Editing a minibinder against a PIN domain-containing protein

Our target was a PIN domain-containing protein from Gammaproteobacteria: MLDDLLRRYRRAGVMLDTNLLVMYLIGVYDKELVPQFKRTEKYSVDDFEFLEFYVGQFDKLIVTPHVLAETWNFIEKIPKHQFDDFLSKVVPHIEVFEEEYVNKKTLLSSKGFSYIGITDMAVIQAAKSKKCFVITDDLRAYTHFFENGVETININHLRTI

We began with this 63-residue minibinder: MTQRQKKLLKDLKYAKRMIKRNKREIARLEADGEDNSAEIARLRGLVVFYKNVVAEIEEELAQ

A model of the two together, with the target as the first chain:
Amino acid sequence: MLDDLLRRYRRAGVMLDTNLLVMYLIGVYDKELVPQFKRTEKYSVDDFEFLEFYVGQFDKLIVTPHVLAETWNFIEKIPKHQFDDFLSKVVPHIEVFEEEYVNKKTLLSSKGFSYIGITDMAVIQAAKSKKCFVITDDLRAYTHFFENGVETININHLRTI
Amino acid sequence: MTQRQKKLLKDLKYAKRMIKRNKREIARLEADGEDNSAEIARLRGLVVFYKNVVAEIEEELAQ
Repeated sequence: MLDDLLRRYRRAGVMLDTNLLVMYLIGVYDKELVPQFKRTEKYSVDDFEFLEFYVGQFDKLIVTPHVLAETWNFIEKIPKHQFDDFLSKVVPHIEVFEEEYVNKKTLLSSKGFSYIGITDMAVIQAAKSKKCFVITDDLRAYTHFFENGVETININHLRTI
Repeated sequence: MTQRQKKLLKDLKYAKRMIKRNKREIARLEADGEDNSAEIARLRGLVVFYKNVVAEIEEELAQ
């Protein structure tokens, strides 16, 4: 499964939902902070190390403006005395992400928008456009992506003991 | 060394560690007397995945 997905999507790339992108950026700054930071406290250092490793095998990580904005709102809760150091380490990683814009008309007119929402719908439409796949930890988001023909894996199915 | 080489060496160490860790867990599950065939198959799939990544990295580093 992991090897097949890597082979098929290495060049097209991978997307993360907001929860995983927050964990990724917090962990890039300080992996020990991942289980300590309120938003990411359900994740372990092992979860971050796996995600960093696996995402790093693909040619690109793709973000939508919506996921990036949501991610940043959570990250701004880092204590102010650490925030400049955080930025210096994290901004270079964000700069190499590929950004895929999806116009609001496309999002608002898409089937299921009323219950999927703008952020998850933007992930769906961006993933279709880029022919990439999505990693999530959320069963509801996983179901939305699957039902919309987006290749998706739940990170909880990738864990090692 | 280059940034690319630093990344490859880091990934190589991680992948080799995960091979050992998953093989140890397979051995534990084989010894415990329960039917763990589904979990063992999953862990064997992870070992294959990591071995393939190791092979790719070693090939690139040899260039």

Let's start with the site, which was mostly helical. At its centre lay the target's F53, in a hydrophobic patch with L2, F50 and Y54. Around that patch the target offered acidic D3, D46, E49 and E52, basic R10, polar Q57, and a tail that included T160. The binder met this surface with two helices: helix 1 set basic side chains against the acids, helix 2 reached toward the target's N-terminal end, and both touched F53.

Every structure and effect here was computed by comparing predicted complexes, and none was measured. Each variant was made from the best design so far, which I'll call the baseline.

Variant 1. As a variant of the starting design, Y14L+E39F+F49L was predicted to be a far weaker binder. On helix 1, Y14 had rested against the target's E49 and F53. On helix 2, F49 had covered the target's L2, D3, F53 and Y54, while E39 had no regular partner. The edited binder could not be placed reliably. Losing two aromatic rings around F53 may have been too much, though no edit was tested alone. We kept the starting design.

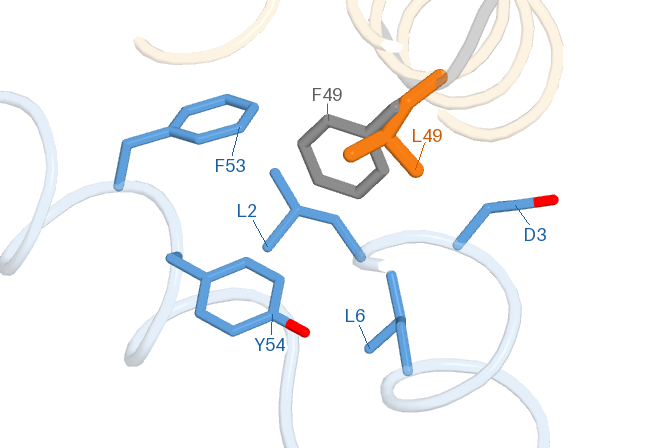
F49L overlaid on the baseline pose near target L2, D3, F53 and Y54, with the old side chain in gray, the new one in orange and target residues in blue. Here and below, any dashes link polar atoms that lie close in one sampled model; some don't hold up in repeat predictions, and the text doesn't count them.

Variant 2. Think of L46M+V48N, both on helix 2, as a predicted upgrade to binding. L46 had only grazed the target's L2, R159 and T160, whereas the longer, more flexible methionine settled against L2. Position 48 made no lasting contact either way. Elsewhere, the binder's R42 gained a hydrogen bond to the backbone of target I161, and helix 1 let go of that tail. Better packing was a plausible cause, but not an isolated one. This became the baseline.

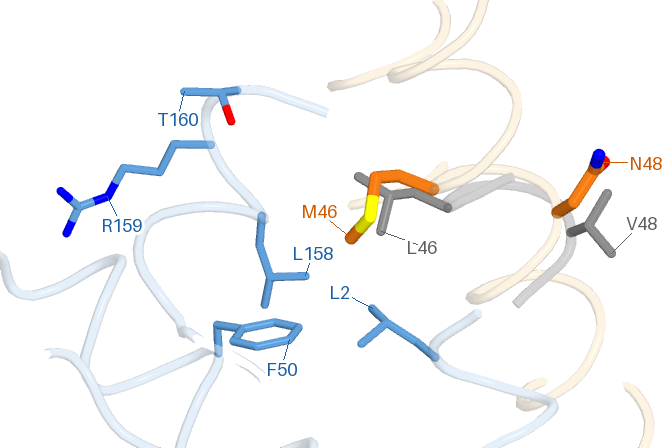
L46M+V48N with target L2, F50, L158, R159 and T160.

Variant 3. Judged against the baseline, F49L+K51E conferred improved predicted binding. Leucine at 49 kept the contacts with target L2, D3 and Y54 and gave up F53, while its helix 2 neighbour at 51 stayed out of the interface. The binder's M46 now also reached target F50, and its V53 reached target Q57. Perhaps the smaller side chain let the helix seat more comfortably. Both edits were carried forward.

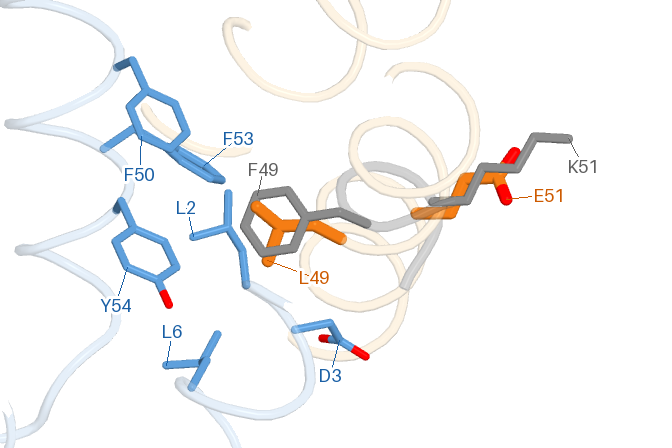
F49L+K51E with target L2, D3, F50, F53 and Y54.

Variant 4. The binder with L9I+D32S was a hit comparable to the baseline in the prediction. Neither helix 1 position engaged the target consistently, before or after, which fitted that result. Farther away, the binder's E56 picked up a salt bridge to target R7, and its R42 stopped leaning on target T160. Neither edit was kept.

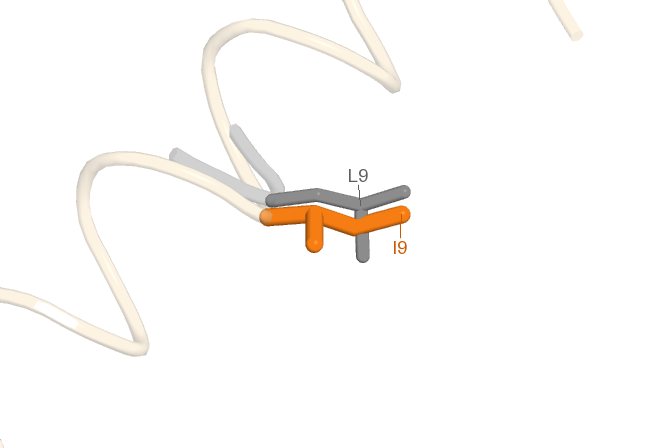
L9I, with no target residue near enough to be drawn.

Variant 5. As a variant of the baseline, L9I+M46L was modelled as a much weaker binder. M46 had lain against target L2 and F50, position 9 had no stable partner, and no trustworthy pose emerged afterward. It would be easy to blame the lost methionine, but the starting design had docked with leucine there, and L9I had just been tolerated. The contacts did not explain so large a drop, and the baseline stood.

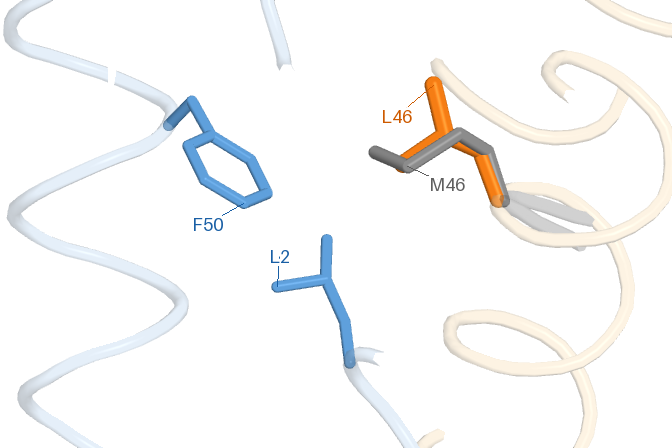
M46L overlaid on the baseline pose beside target L2 and F50.

Variant 6. Think of R42I+V53H as roughly neutral for predicted binding. On helix 2, R42 had hydrogen-bonded to target T160 and the backbone of L158; isoleucine simply packed against those residues. Histidine at 53 preserved valine's contacts with target F53 and Q57 and added a hydrogen bond to Q57. The binder's Y14 and L43 also gained contacts, while M46 lost target L2. Gains and losses may have cancelled, and we stayed with the baseline.

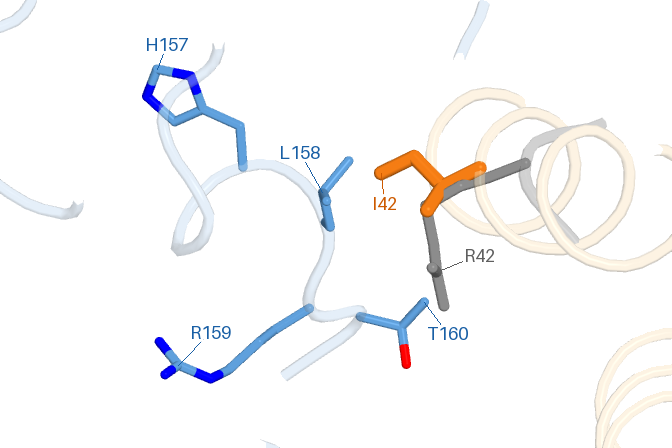
R42I with target H157, L158, R159 and T160.

Variant 7. Judged against the baseline, K7I+K10F+E39D conferred sharply diminished binding in the prediction. On helix 1, K7 had hydrogen-bonded to the backbone of target G56, and K10 had formed a salt bridge with target E52. On helix 2, E39 by now had a hydrogen bond to target T160. The variant found no dependable placement. Hydrophobic side chains cannot make the lysines' polar bonds, and the shorter aspartate may have fallen out of reach. The edits were dropped.

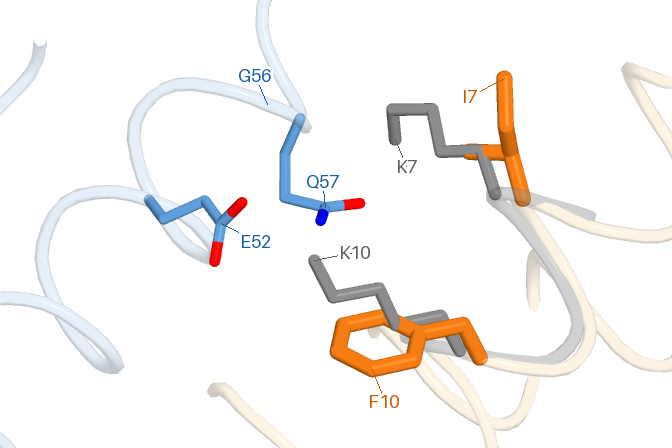
K7I+K10F overlaid on the baseline pose near target E52, G56 and Q57.

Variant 8. The binder with Y14F+A15E was computed to be a far weaker hit than the baseline. Both helix 1 residues had touched target F53, with Y14 also meeting E49, and the new complex was too uncertain to read. My suspicion fell on glutamate, which put bulk and charge where a methyl group had met an aromatic ring. Still, the tyrosine's hydroxyl disappeared at the same time and could have mattered. The baseline was unchanged.

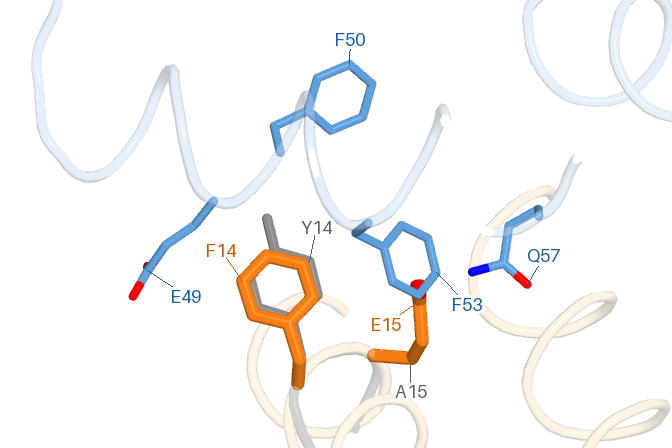
Y14F+A15E overlaid on the baseline pose with target E49, F50, F53 and Q57.

Variant 9. As a variant of the baseline, D11Y+Y50I was expected to bind much more weakly. D11 on helix 1 and Y50 on helix 2 had both contacted target F53, and D11 had hydrogen-bonded to target Q57. No convincing arrangement survived. A bulky tyrosine at 11 might have broken that bond and crowded the centre of the site, but its effect could not be separated from that of Y50I. Neither went forward.

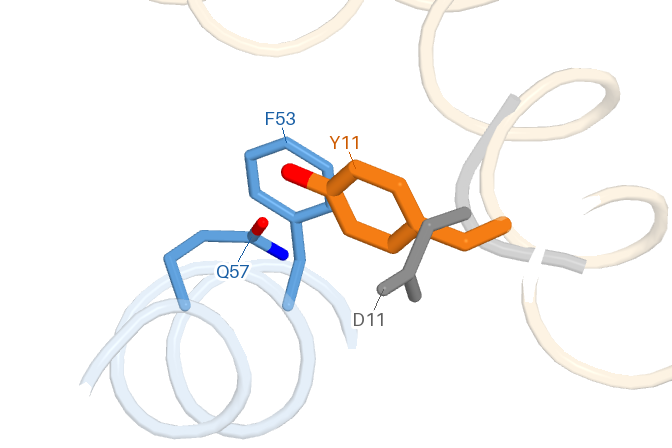
D11Y overlaid on the baseline pose beside target F53 and Q57.

Variant 10. Think of E39F+L49Q as a large predicted downgrade. Along helix 2, E39 had bonded to target T160, and L49 had nestled against target L2, D3 and Y54. The variant's position on the target was unresolved. Phenylalanine could not supply that hydrogen bond, and glutamine brought a polar amide to a largely greasy patch, so either might have contributed. We set both aside.

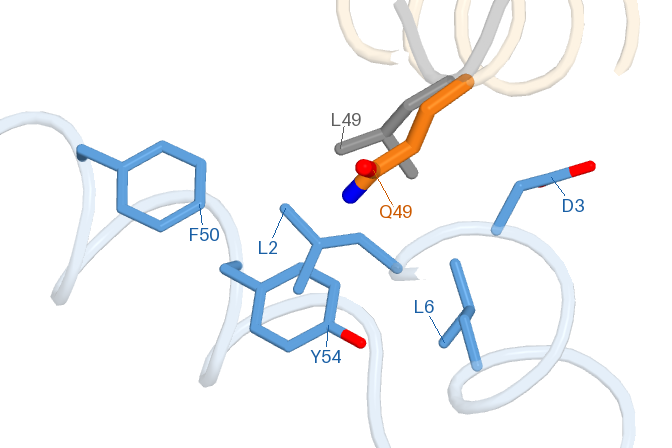
L49Q overlaid on the baseline pose among target L2, D3, L6, F50 and Y54.

Variant 11. Judged against the baseline, K7N+N48V conferred greatly reduced predicted binding. K7 had held the backbone of target G56, while N48 had merely brushed target D3. With no reliable pose to inspect, I could only infer that asparagine was too short to replace lysine. Restoring valine at 48 may have counted too, although so faint a contact offered little explanation. The baseline remained.

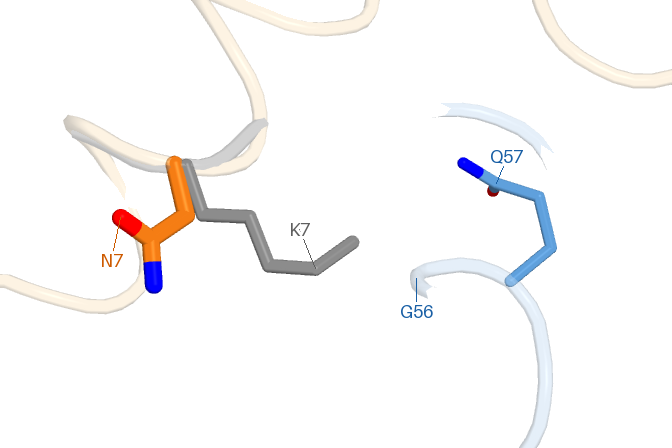
K7N overlaid on the baseline pose near target G56 and Q57.

Variant 12. The binder with K7L+E56R was a far weaker predicted hit than the baseline. It docked differently: residue 7 left target G56 for N156, and residue 56, on helix 2, traded its salt bridge with target R10 for glancing contact with M1 and H157. Leucine could not make the lysine's hydrogen bond, and arginine would have faced a like charge, so together they probably undermined the original pose. Both were discarded.

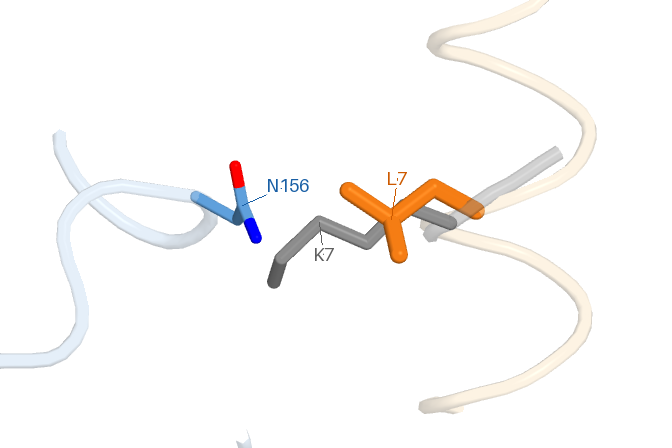
K7L beside target N156, with the baseline binder overlaid on the variant's pose.

Variant 13. As a variant of the baseline, A15Y+L49A+V53A was computed to be a much poorer binder. A15 and V53 had sat against target F53, V53 also against Q57, and L49 against L2, D3 and Y54. No clear binding mode was found. The edits added bulk on helix 1 while hollowing out helix 2, which plausibly spoiled the fit from both sides. None was retained.

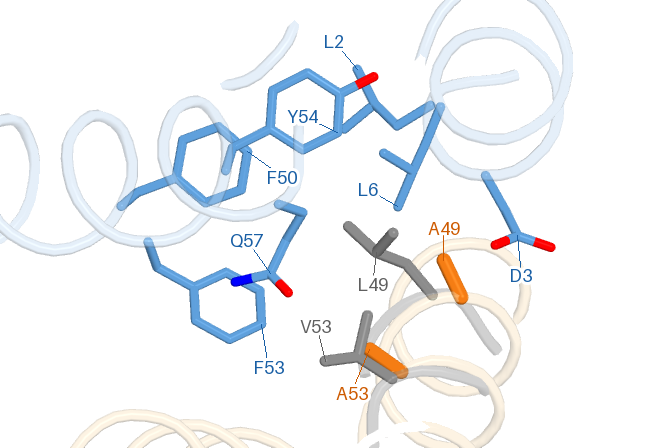
L49A+V53A overlaid on the baseline pose with target L2, D3, F53, Y54 and Q57.

Variant 14. Think of K20P+M46L+Y50D as a large upgrade to predicted binding. Position 20 on helix 1 had no persistent target contact as either residue. Leucine at 46 kept target F50 but not L2, aspartate at 50 only skimmed the target F53 that tyrosine had packed against, and the binder's R42 lost its packing with target T160. These contacts did not account for the gain. Proline can bend or disrupt a helix and might have reshaped the binder, but that was only a guess. All three edits entered the new baseline.

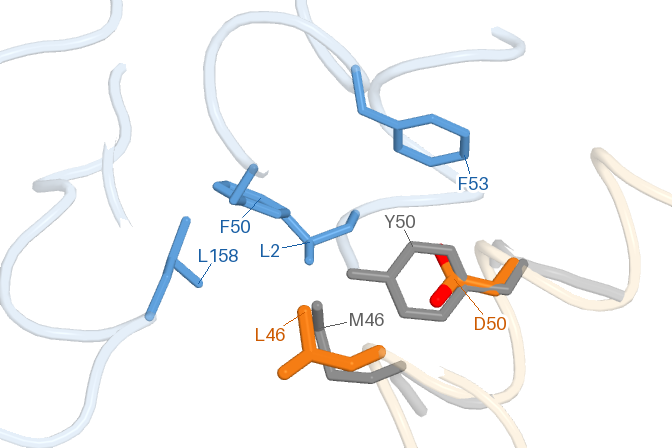
M46L+Y50D with target L2, F50, F53 and L158.

Variant 15. Judged against that baseline, K10Y+R17N conferred heavily diminished binding in the model. K10 and R17 had tied helix 1 to the target's E52 and E49 through salt bridges, and the variant could not be docked with any certainty. Both replacements were uncharged, suggesting that this acidic stretch favored positive partners, though we could not tell which bridge mattered more. We kept the baseline.

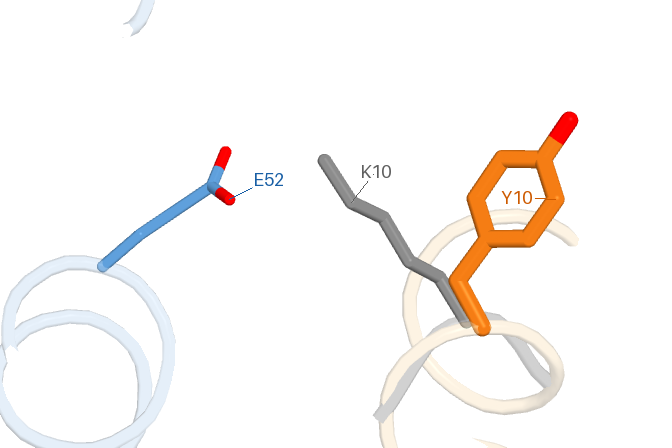
K10Y overlaid on the baseline pose beside target E52.

Variant 16. The binder with D50W+E56W was predicted to be a much weaker hit than the baseline. On helix 2, D50 had been at the fringe of target F53, and E56 had paired with target R10. No credible pose remained. Losing the salt bridge was one possible cause, and fitting two large rings beside the interface was another. Neither edit was adopted.

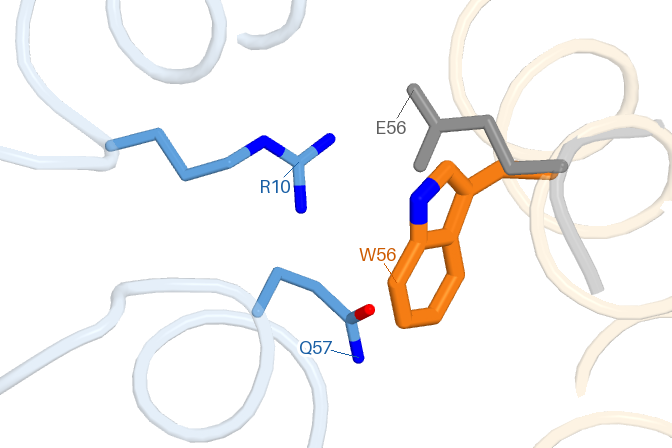
E56W overlaid on the baseline pose near target R10 and Q57.

The best design overall was therefore variant 14: MTQRQKKLLKDLKYAKRMIPRNKREIARLEADGEDNSAEIARLRGLVNLDENVVAEIEEELAQ

It differed from the start by K20P+V48N+F49L+Y50D+K51E, position 46 having returned to leucine. Its interface was modelled with confidence, and its predicted binding was far better than that of the starting design.

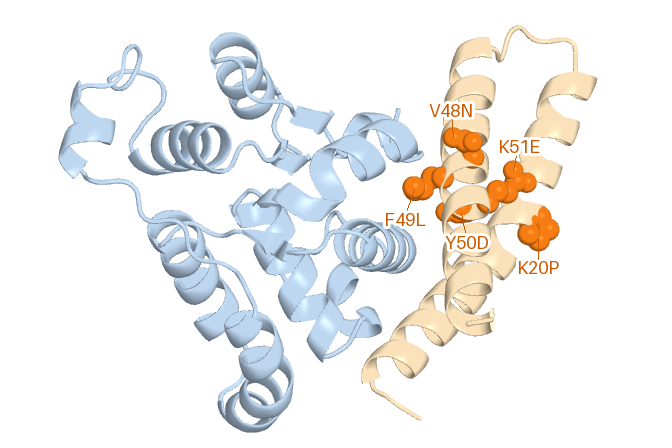
The whole final complex, with the target in pale blue, the binder in pale orange and the side chains that differ from the start as orange spheres.

So what did this target want? At the centre, the predictions favored close packing around the target's F53, supplied by the binder's aromatic Y14, small A15 and V53, with D11 also bonding to target Q57. They favored medium-sized hydrophobic side chains beside that core: leucine at 49 against target L2 and Y54, and leucine or methionine at 46 against target F50. The choice at 46 depended on context, since M46L appeared in both a large loss and a large gain.

Around the rim, the predictions favored complementary charge, with the binder's K10, R17 and R21 facing target E52, E49 and D46, and its E56 facing target R10. Hydrogen bonds completed the interface, from the binder's K7 to the backbone of target G56, from N52 to target D3, and from E39 and R42 to the target's tail. Isoleucine at 42 and histidine at 53 were tolerated together, and position 50 did not need an aromatic ring.

The things to avoid were inferred from edits made in groups. The predictions disfavored variants that replaced K7, removed or reversed the rim charges, put bulk at 11, put bulk or charge at 15, or made position 49 polar or very small.